# Nanobody mutations against a heptose bisphosphate phosphatase

The target was D,D-heptose 1,7-bisphosphate phosphatase from a Patescibacteria bacterium.

Target sequence: MKYLLLDRDGTINIEKEYLSNPDQLEFCTGAVDGLKKLSDAGYIFFIVTNQSGIGHGIFTREDFNKCMNRLYEMLDKEGIKIESAEFCPHHRGQQCNCRKPMIGMWESLKQKYPELEPKECVMVGDKDTDVILGKNIGCTTFRILSKKWPNEERGDYLVEGLNEVADILLNL

Starting nanobody (VHH), numbered sequentially along the chain: QVQLVESGGGLVQPRGSLRLSCAASGFTSSSYIISWYRQAPGKEREMVSTIAIGNDFTNYSDSVKGRFTISRDNAKNTVYLHMNSLKPEDTAVYYCNAENDYNDPWGQGTQVTVSS

All structures and binding effects described here were computed rather than measured.

## CDR3 and the surface around target H56 and R92

With S29D+E99N+D101Q introduced, the binder's predicted affinity fell. In CDR3, E99 had hydrogen-bonded to target S52, H56 and the R92 backbone, and had formed a salt bridge with R92. Binder D101 had rested against target K127, while S29 in CDR1 had only grazed the target. The candidate could not be placed reliably. Removing two acids near basic target residues may have hurt, but no mutation was isolated.

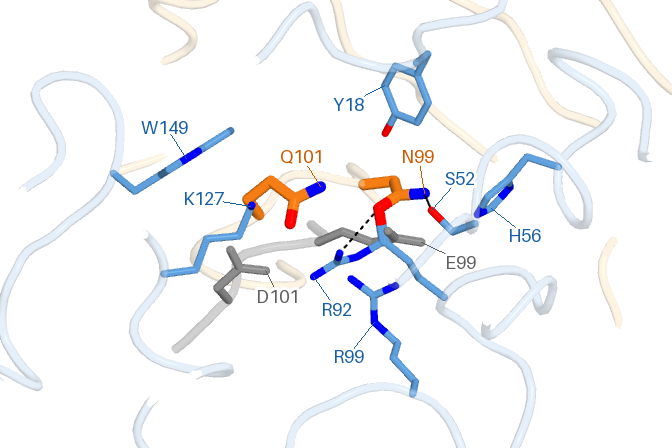
Binder E99N+D101Q near target H56, R92 and K127, with old side chains in gray, new ones in orange and target residues in blue. Each close-up shows one of several predicted models, with close polar atoms joined by dashes; only those that persist from model to model count as bonds in the text.

Within the starting binder, E99Y alone decreased the predicted affinity. No dependable pose emerged. Tyrosine is bulky and neutral, so it probably could not replace a carboxylate that both accepted hydrogen bonds and paired with target R92.

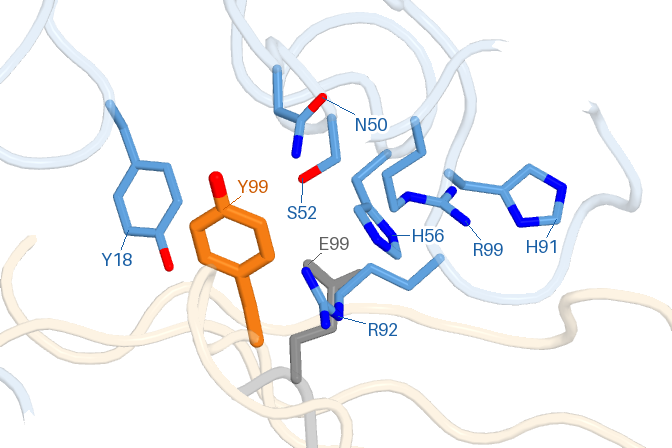
Binder E99Y among target S52, H56, H91 and R92.

Against the best design so far, still the start, S29G+T50I+D101N was predicted to bind more weakly. T50 in CDR2 had hydrogen-bonded to target H56, which an isoleucine side chain cannot do, and D101N removed a negative charge beside target K127. Either loss could have mattered, but the new geometry was uncertain.

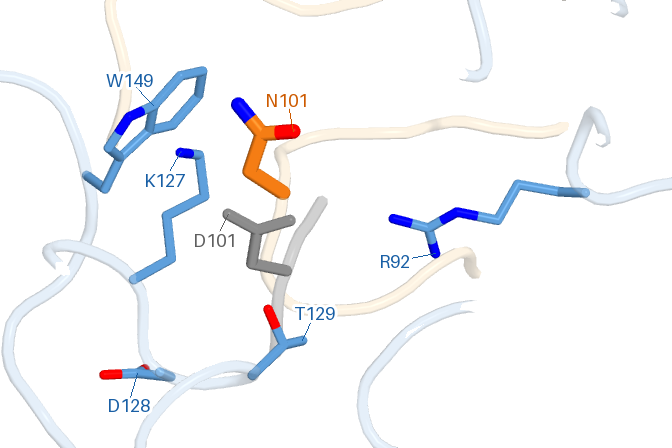
Binder D101N, laid onto the earlier design's pose, near target K127, D128 and W149.

For S35W+N59L+E99T, the predicted outcome was a loss of affinity. All three binder positions had met target H56: S35 lightly, N59 through a hydrogen bond to its backbone, and E99 through a hydrogen bond and packing. Crowding by tryptophan and the loss of polar contacts were plausible causes, though there was no trustworthy pose to confirm them.

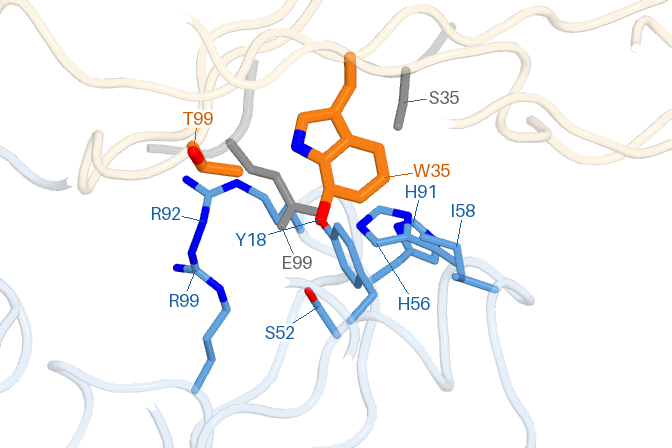
Binder S35W+E99T near target H56, I58 and R92.

## The loops facing target K148, I58 and K127

With S31D+F57V applied, predicted binding was enhanced, and this candidate became the best design so far. In CDR1, S31 had made no lasting contact. D31 lay against target E17, K148 and W149, formed a salt bridge with K148, and hydrogen-bonded through its backbone to target Y18. In CDR2, the smaller V57 kept phenylalanine's contact with target I58 but not with target G57, which binder N59 now touched.

The gain came even though binder T50 lost its hydrogen bond to target H56 and binder D101 sat near the like charge of target E15. The new CDR1 contacts offered a likely explanation, although F57V could have contributed.

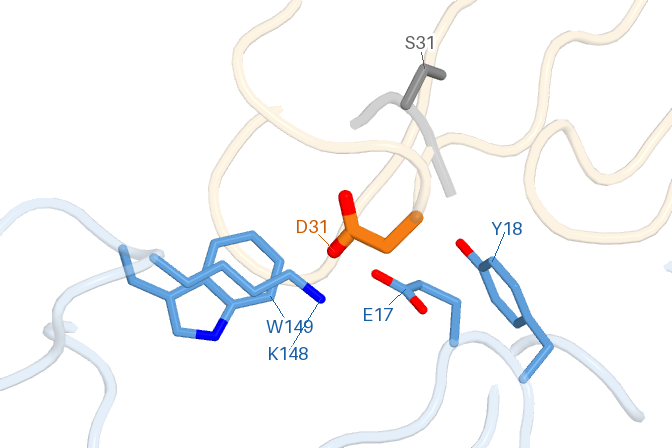
Binder S31D near target E17, Y18, K148 and W149, with the old binder laid onto the new pose.

With G54S+D101E+D104N introduced, the computed affinity rose, and all three mutations were carried forward. Binder D101 had paired with target K127 while lying close to target E15. The longer E101 formed a salt bridge with target R99 instead, lay against target K127 and W149, and made a backbone hydrogen bond to target R92. Its extra reach may have placed the charge better.

Binder N104 still touched target R92 but gave up the salt bridge, and binder S54 only brushed target E17 and Y18. Elsewhere, binder Y102 gained a hydrogen bond to the target D128 backbone and binder E99 gained one to target H91. Binder Y37 lost contact with H91, and binder D31 lost its salt bridge. So many shifts prevented crediting any one mutation.

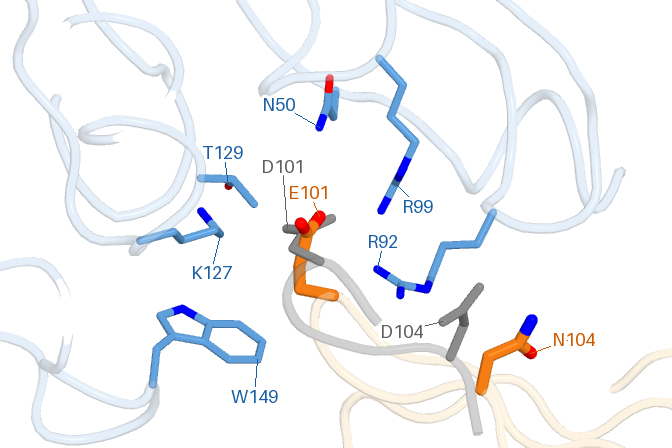
Binder D101E+D104N near target R92, R99, K127 and W149.

Within the binder, I53V did not appreciably alter the predicted affinity and was not kept. Neither side chain at this CDR2 position made a persistent contact with the target.

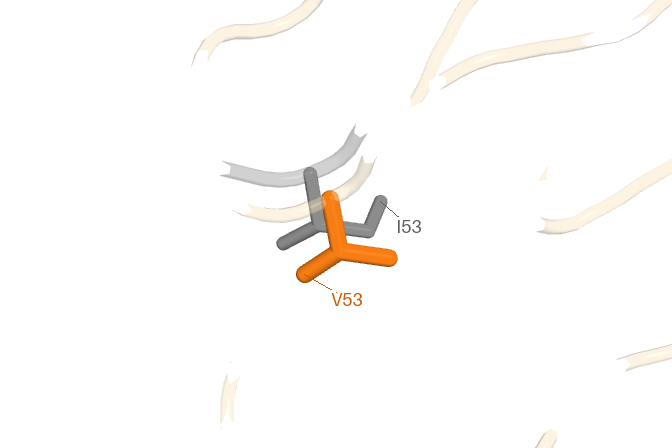
Binder I53V, with no target residue close enough to be drawn.

Against the best design so far, N59Q+E99N+E101V was predicted to be far weaker. Binder N59 had bonded to the target H56 backbone, E99 to target H56, H91 and R92, and E101 had paired with target R99. The candidate found no convincing placement. Stripping both carboxylates from this part of CDR3 probably suited the arginine-bearing surface poorly.

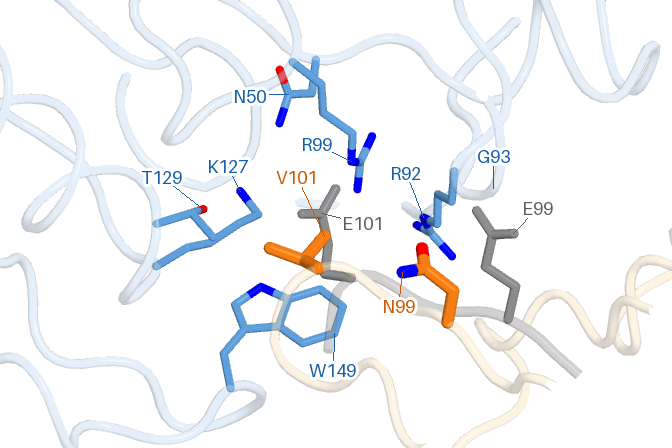
Binder E99N+E101V near target R92, R99 and K127.

## CDR1 and CDR2 beside target E17, Y18 and I58

For S29L, the predicted outcome was essentially no change in affinity, and the best design so far stood. Binder S29 had skimmed target K148, whereas L29 had no regular partner. Binder N100 gained a backbone hydrogen bond to target R92, while binder S30, D31 and E99 lost hydrogen bonds to target E17, Y18 and H91, respectively, at no evident net cost.

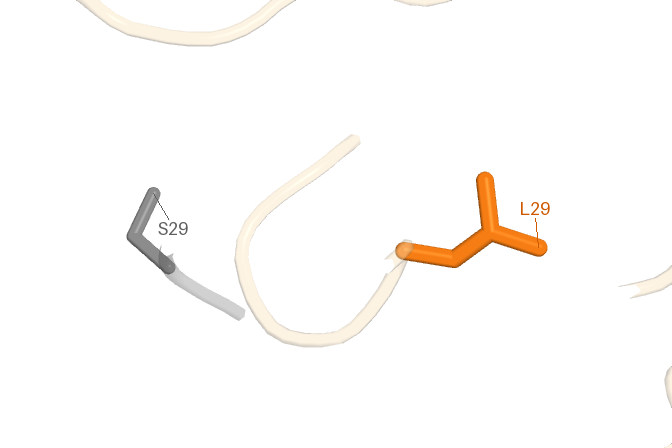
Binder S29L, with the old binder laid onto the new pose and no target residue near enough to draw.

With T50L applied, modelled binding was reduced. Threonine had touched target I58, and leucine touched both I58 and target H56. Binder S54 gained a hydrogen bond to target E17, but binder A52 lost its packing against I58, as did binder E99 against H56. The larger side chain may have made its contact at its neighbors' expense.

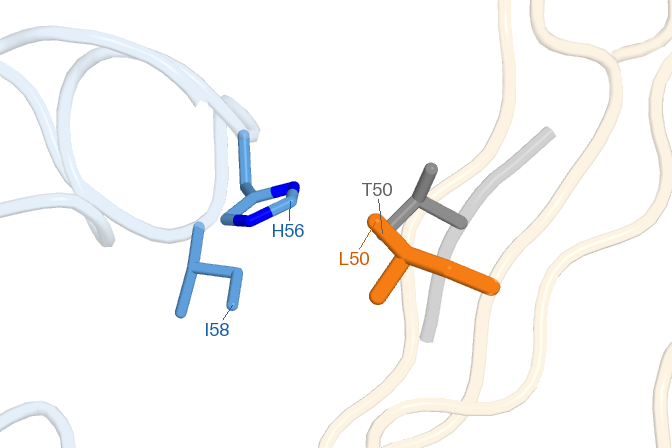
Binder T50L beside target H56 and I58.

With S30R+D31P+N55D introduced, the predicted affinity fell sharply. Binder S30 had hydrogen-bonded to target E17, the D31 backbone had bonded to target Y18, and N55 had lightly touched that tyrosine. No reliable complex was obtained. Proline lacks a backbone NH and restricts loop shape, so it may have disrupted CDR1, though its effect was not separable from the others.

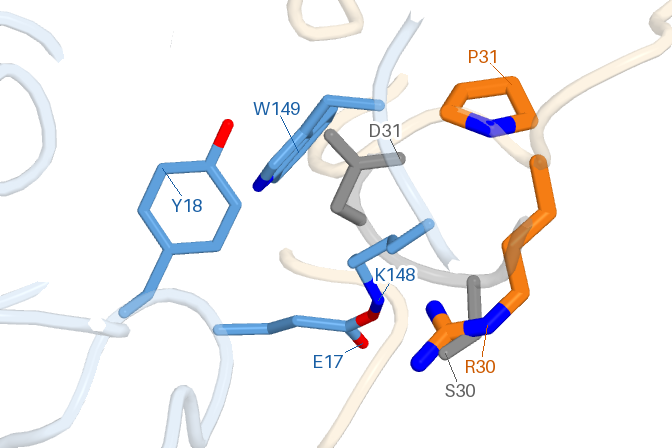
Binder S30R+D31P, laid onto the earlier design's pose, near target E17, Y18, K148 and W149.

## Positions around target H56 and their loop neighbors

Within the binder, T50P+E99D+Y102L greatly decreased the predicted affinity. Y102 had lain against target D128, W149 and P150 and bonded to the D128 backbone. Leucine removed that aromatic ring, proline may have distorted the binder strand facing target I58, and E99D shortened the acid beside target H56. The pose was too uncertain to distinguish these effects.

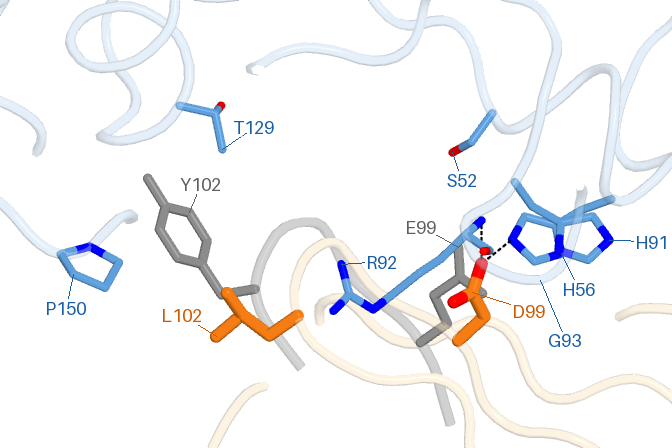
Binder E99D+Y102L with target H56, R92, T129 and P150.

Against the best design so far, S54D+N55L+N59R was computed to be much weaker. Binder S54 and N55 had made only glancing contacts, whereas N59 had bonded to the target H56 backbone and touched target G57. A long, charged arginine may have fitted that close approach badly, although the new contacts could not be established.

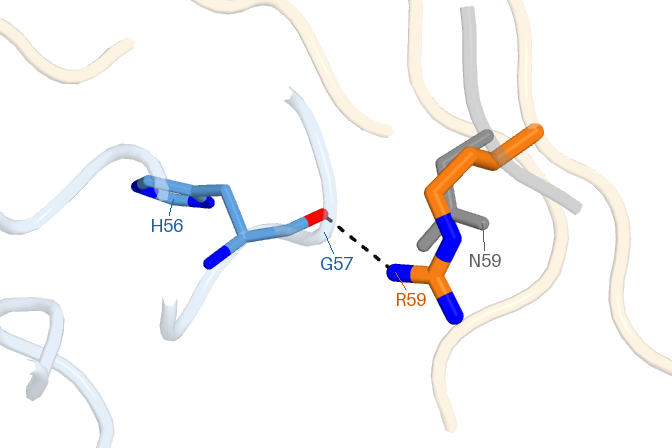
Binder N59R beside target H56 and G57.

For S29L+D56G+E99D, the predicted outcome was a gain of affinity, making this the best design so far. Binder L29 had no stable target contact, nor did binder position 56 before or after mutation. D99 kept the hydrogen bond to target H56 and lost those to target H91 and the R92 backbone, but formed a salt bridge with R92 that E99 by then lacked. Binder D31 regained its salt bridge with target K148, while CDR1 lost hydrogen bonds to target E17 and Y18.

The shorter acid was evidently tolerated, suggesting that its companions had contributed to the loss with T50P+E99D+Y102L. S29L alone had been neutral, but the effects of D56G and E99D remained entangled.

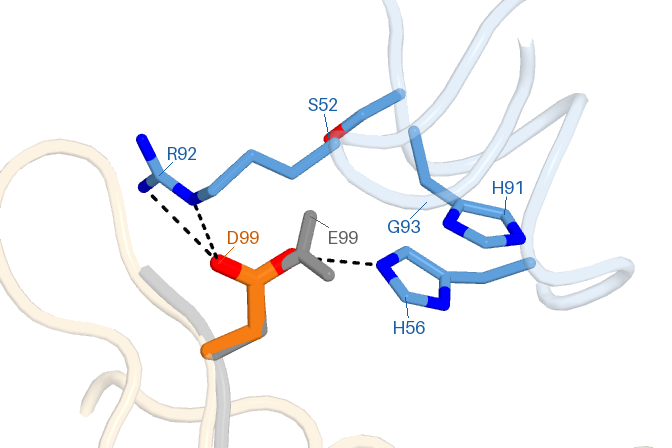
Binder E99D near target H56, H91 and R92.

With D31P+T50H+D99S applied, expected binding was greatly reduced. The mutations removed the acids paired with target K148 and R92 and put a larger side chain beside target I58. The binder had no well-defined placement, but each position had also been altered in earlier weaker candidates.

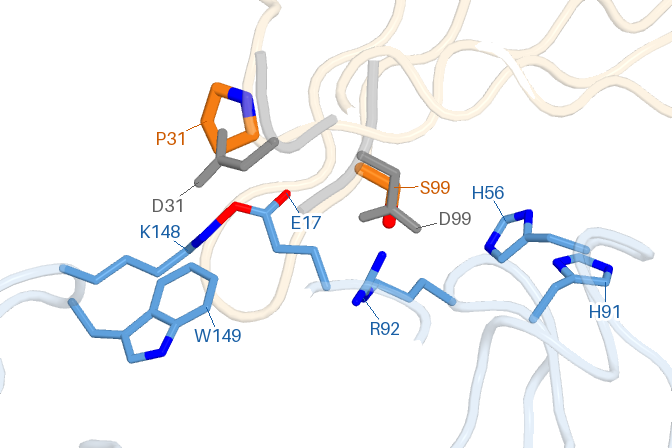
Binder D31P+D99S with target E17, H56, R92 and K148.

With I34V introduced, the predicted affinity rose, and the mutation was kept. Neither residue at this CDR1 position consistently touched the target, so the contacts did not explain the gain.

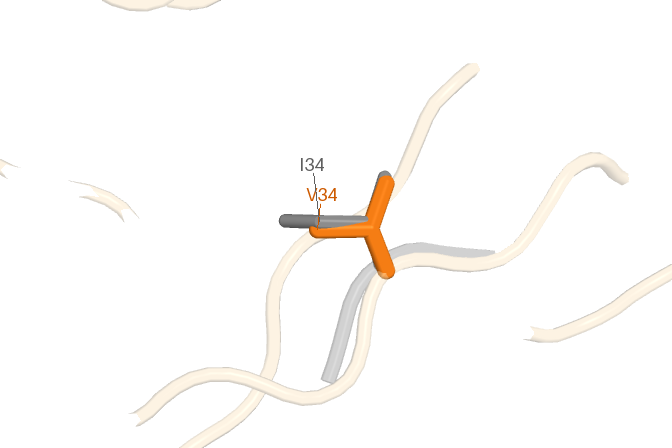
Binder I34V, with no target residue within drawing distance.

## The whole interface

The best design overall carried S29L+S31D+I34V+G54S+D56G+F57V+E99D+D101E+D104N. It was predicted to bind far better than the start, with moderate confidence in the modelled interface.

Final sequence: QVQLVESGGGLVQPRGSLRLSCAASGFTLSDYIVSWYRQAPGKEREMVSTIAISNGVTNYSDSVKGRFTISRDNAKNTVYLHMNSLKPEDTAVYYCNADNEYNNPWGQGTQVTVSS

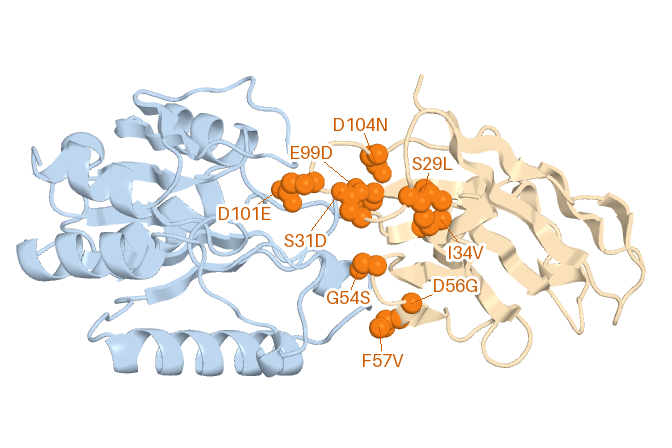
The final complex, with the target in pale blue, the binder in pale orange and side chains that differ from the start as orange spheres.

The predictions favored an acidic CDR3 facing target H56, R92 and K127. Binder position 99 gave the clearest pattern: aspartate or glutamate could serve, while every candidate with a neutral residue there fared worse, although only tyrosine was tested alone. The favored loop also had glutamate at 101 against target K127 and W149, and an aromatic Y102 against target D128, W149 and P150. A charge at binder 104 appeared dispensable.

In the other loops, the predictions favored an acid at 31 beside target K148 and asparagine at 59 for the target H56 backbone. Small or aliphatic binder residues, I33, T50, A52 and V57, surrounded target I58, though I33 and A52 were never varied. The predictions argued against removing the acid at 99 or enlarging T50. On the weaker evidence of combined mutations, they also argued against replacing N59 or placing proline at 31 or 50.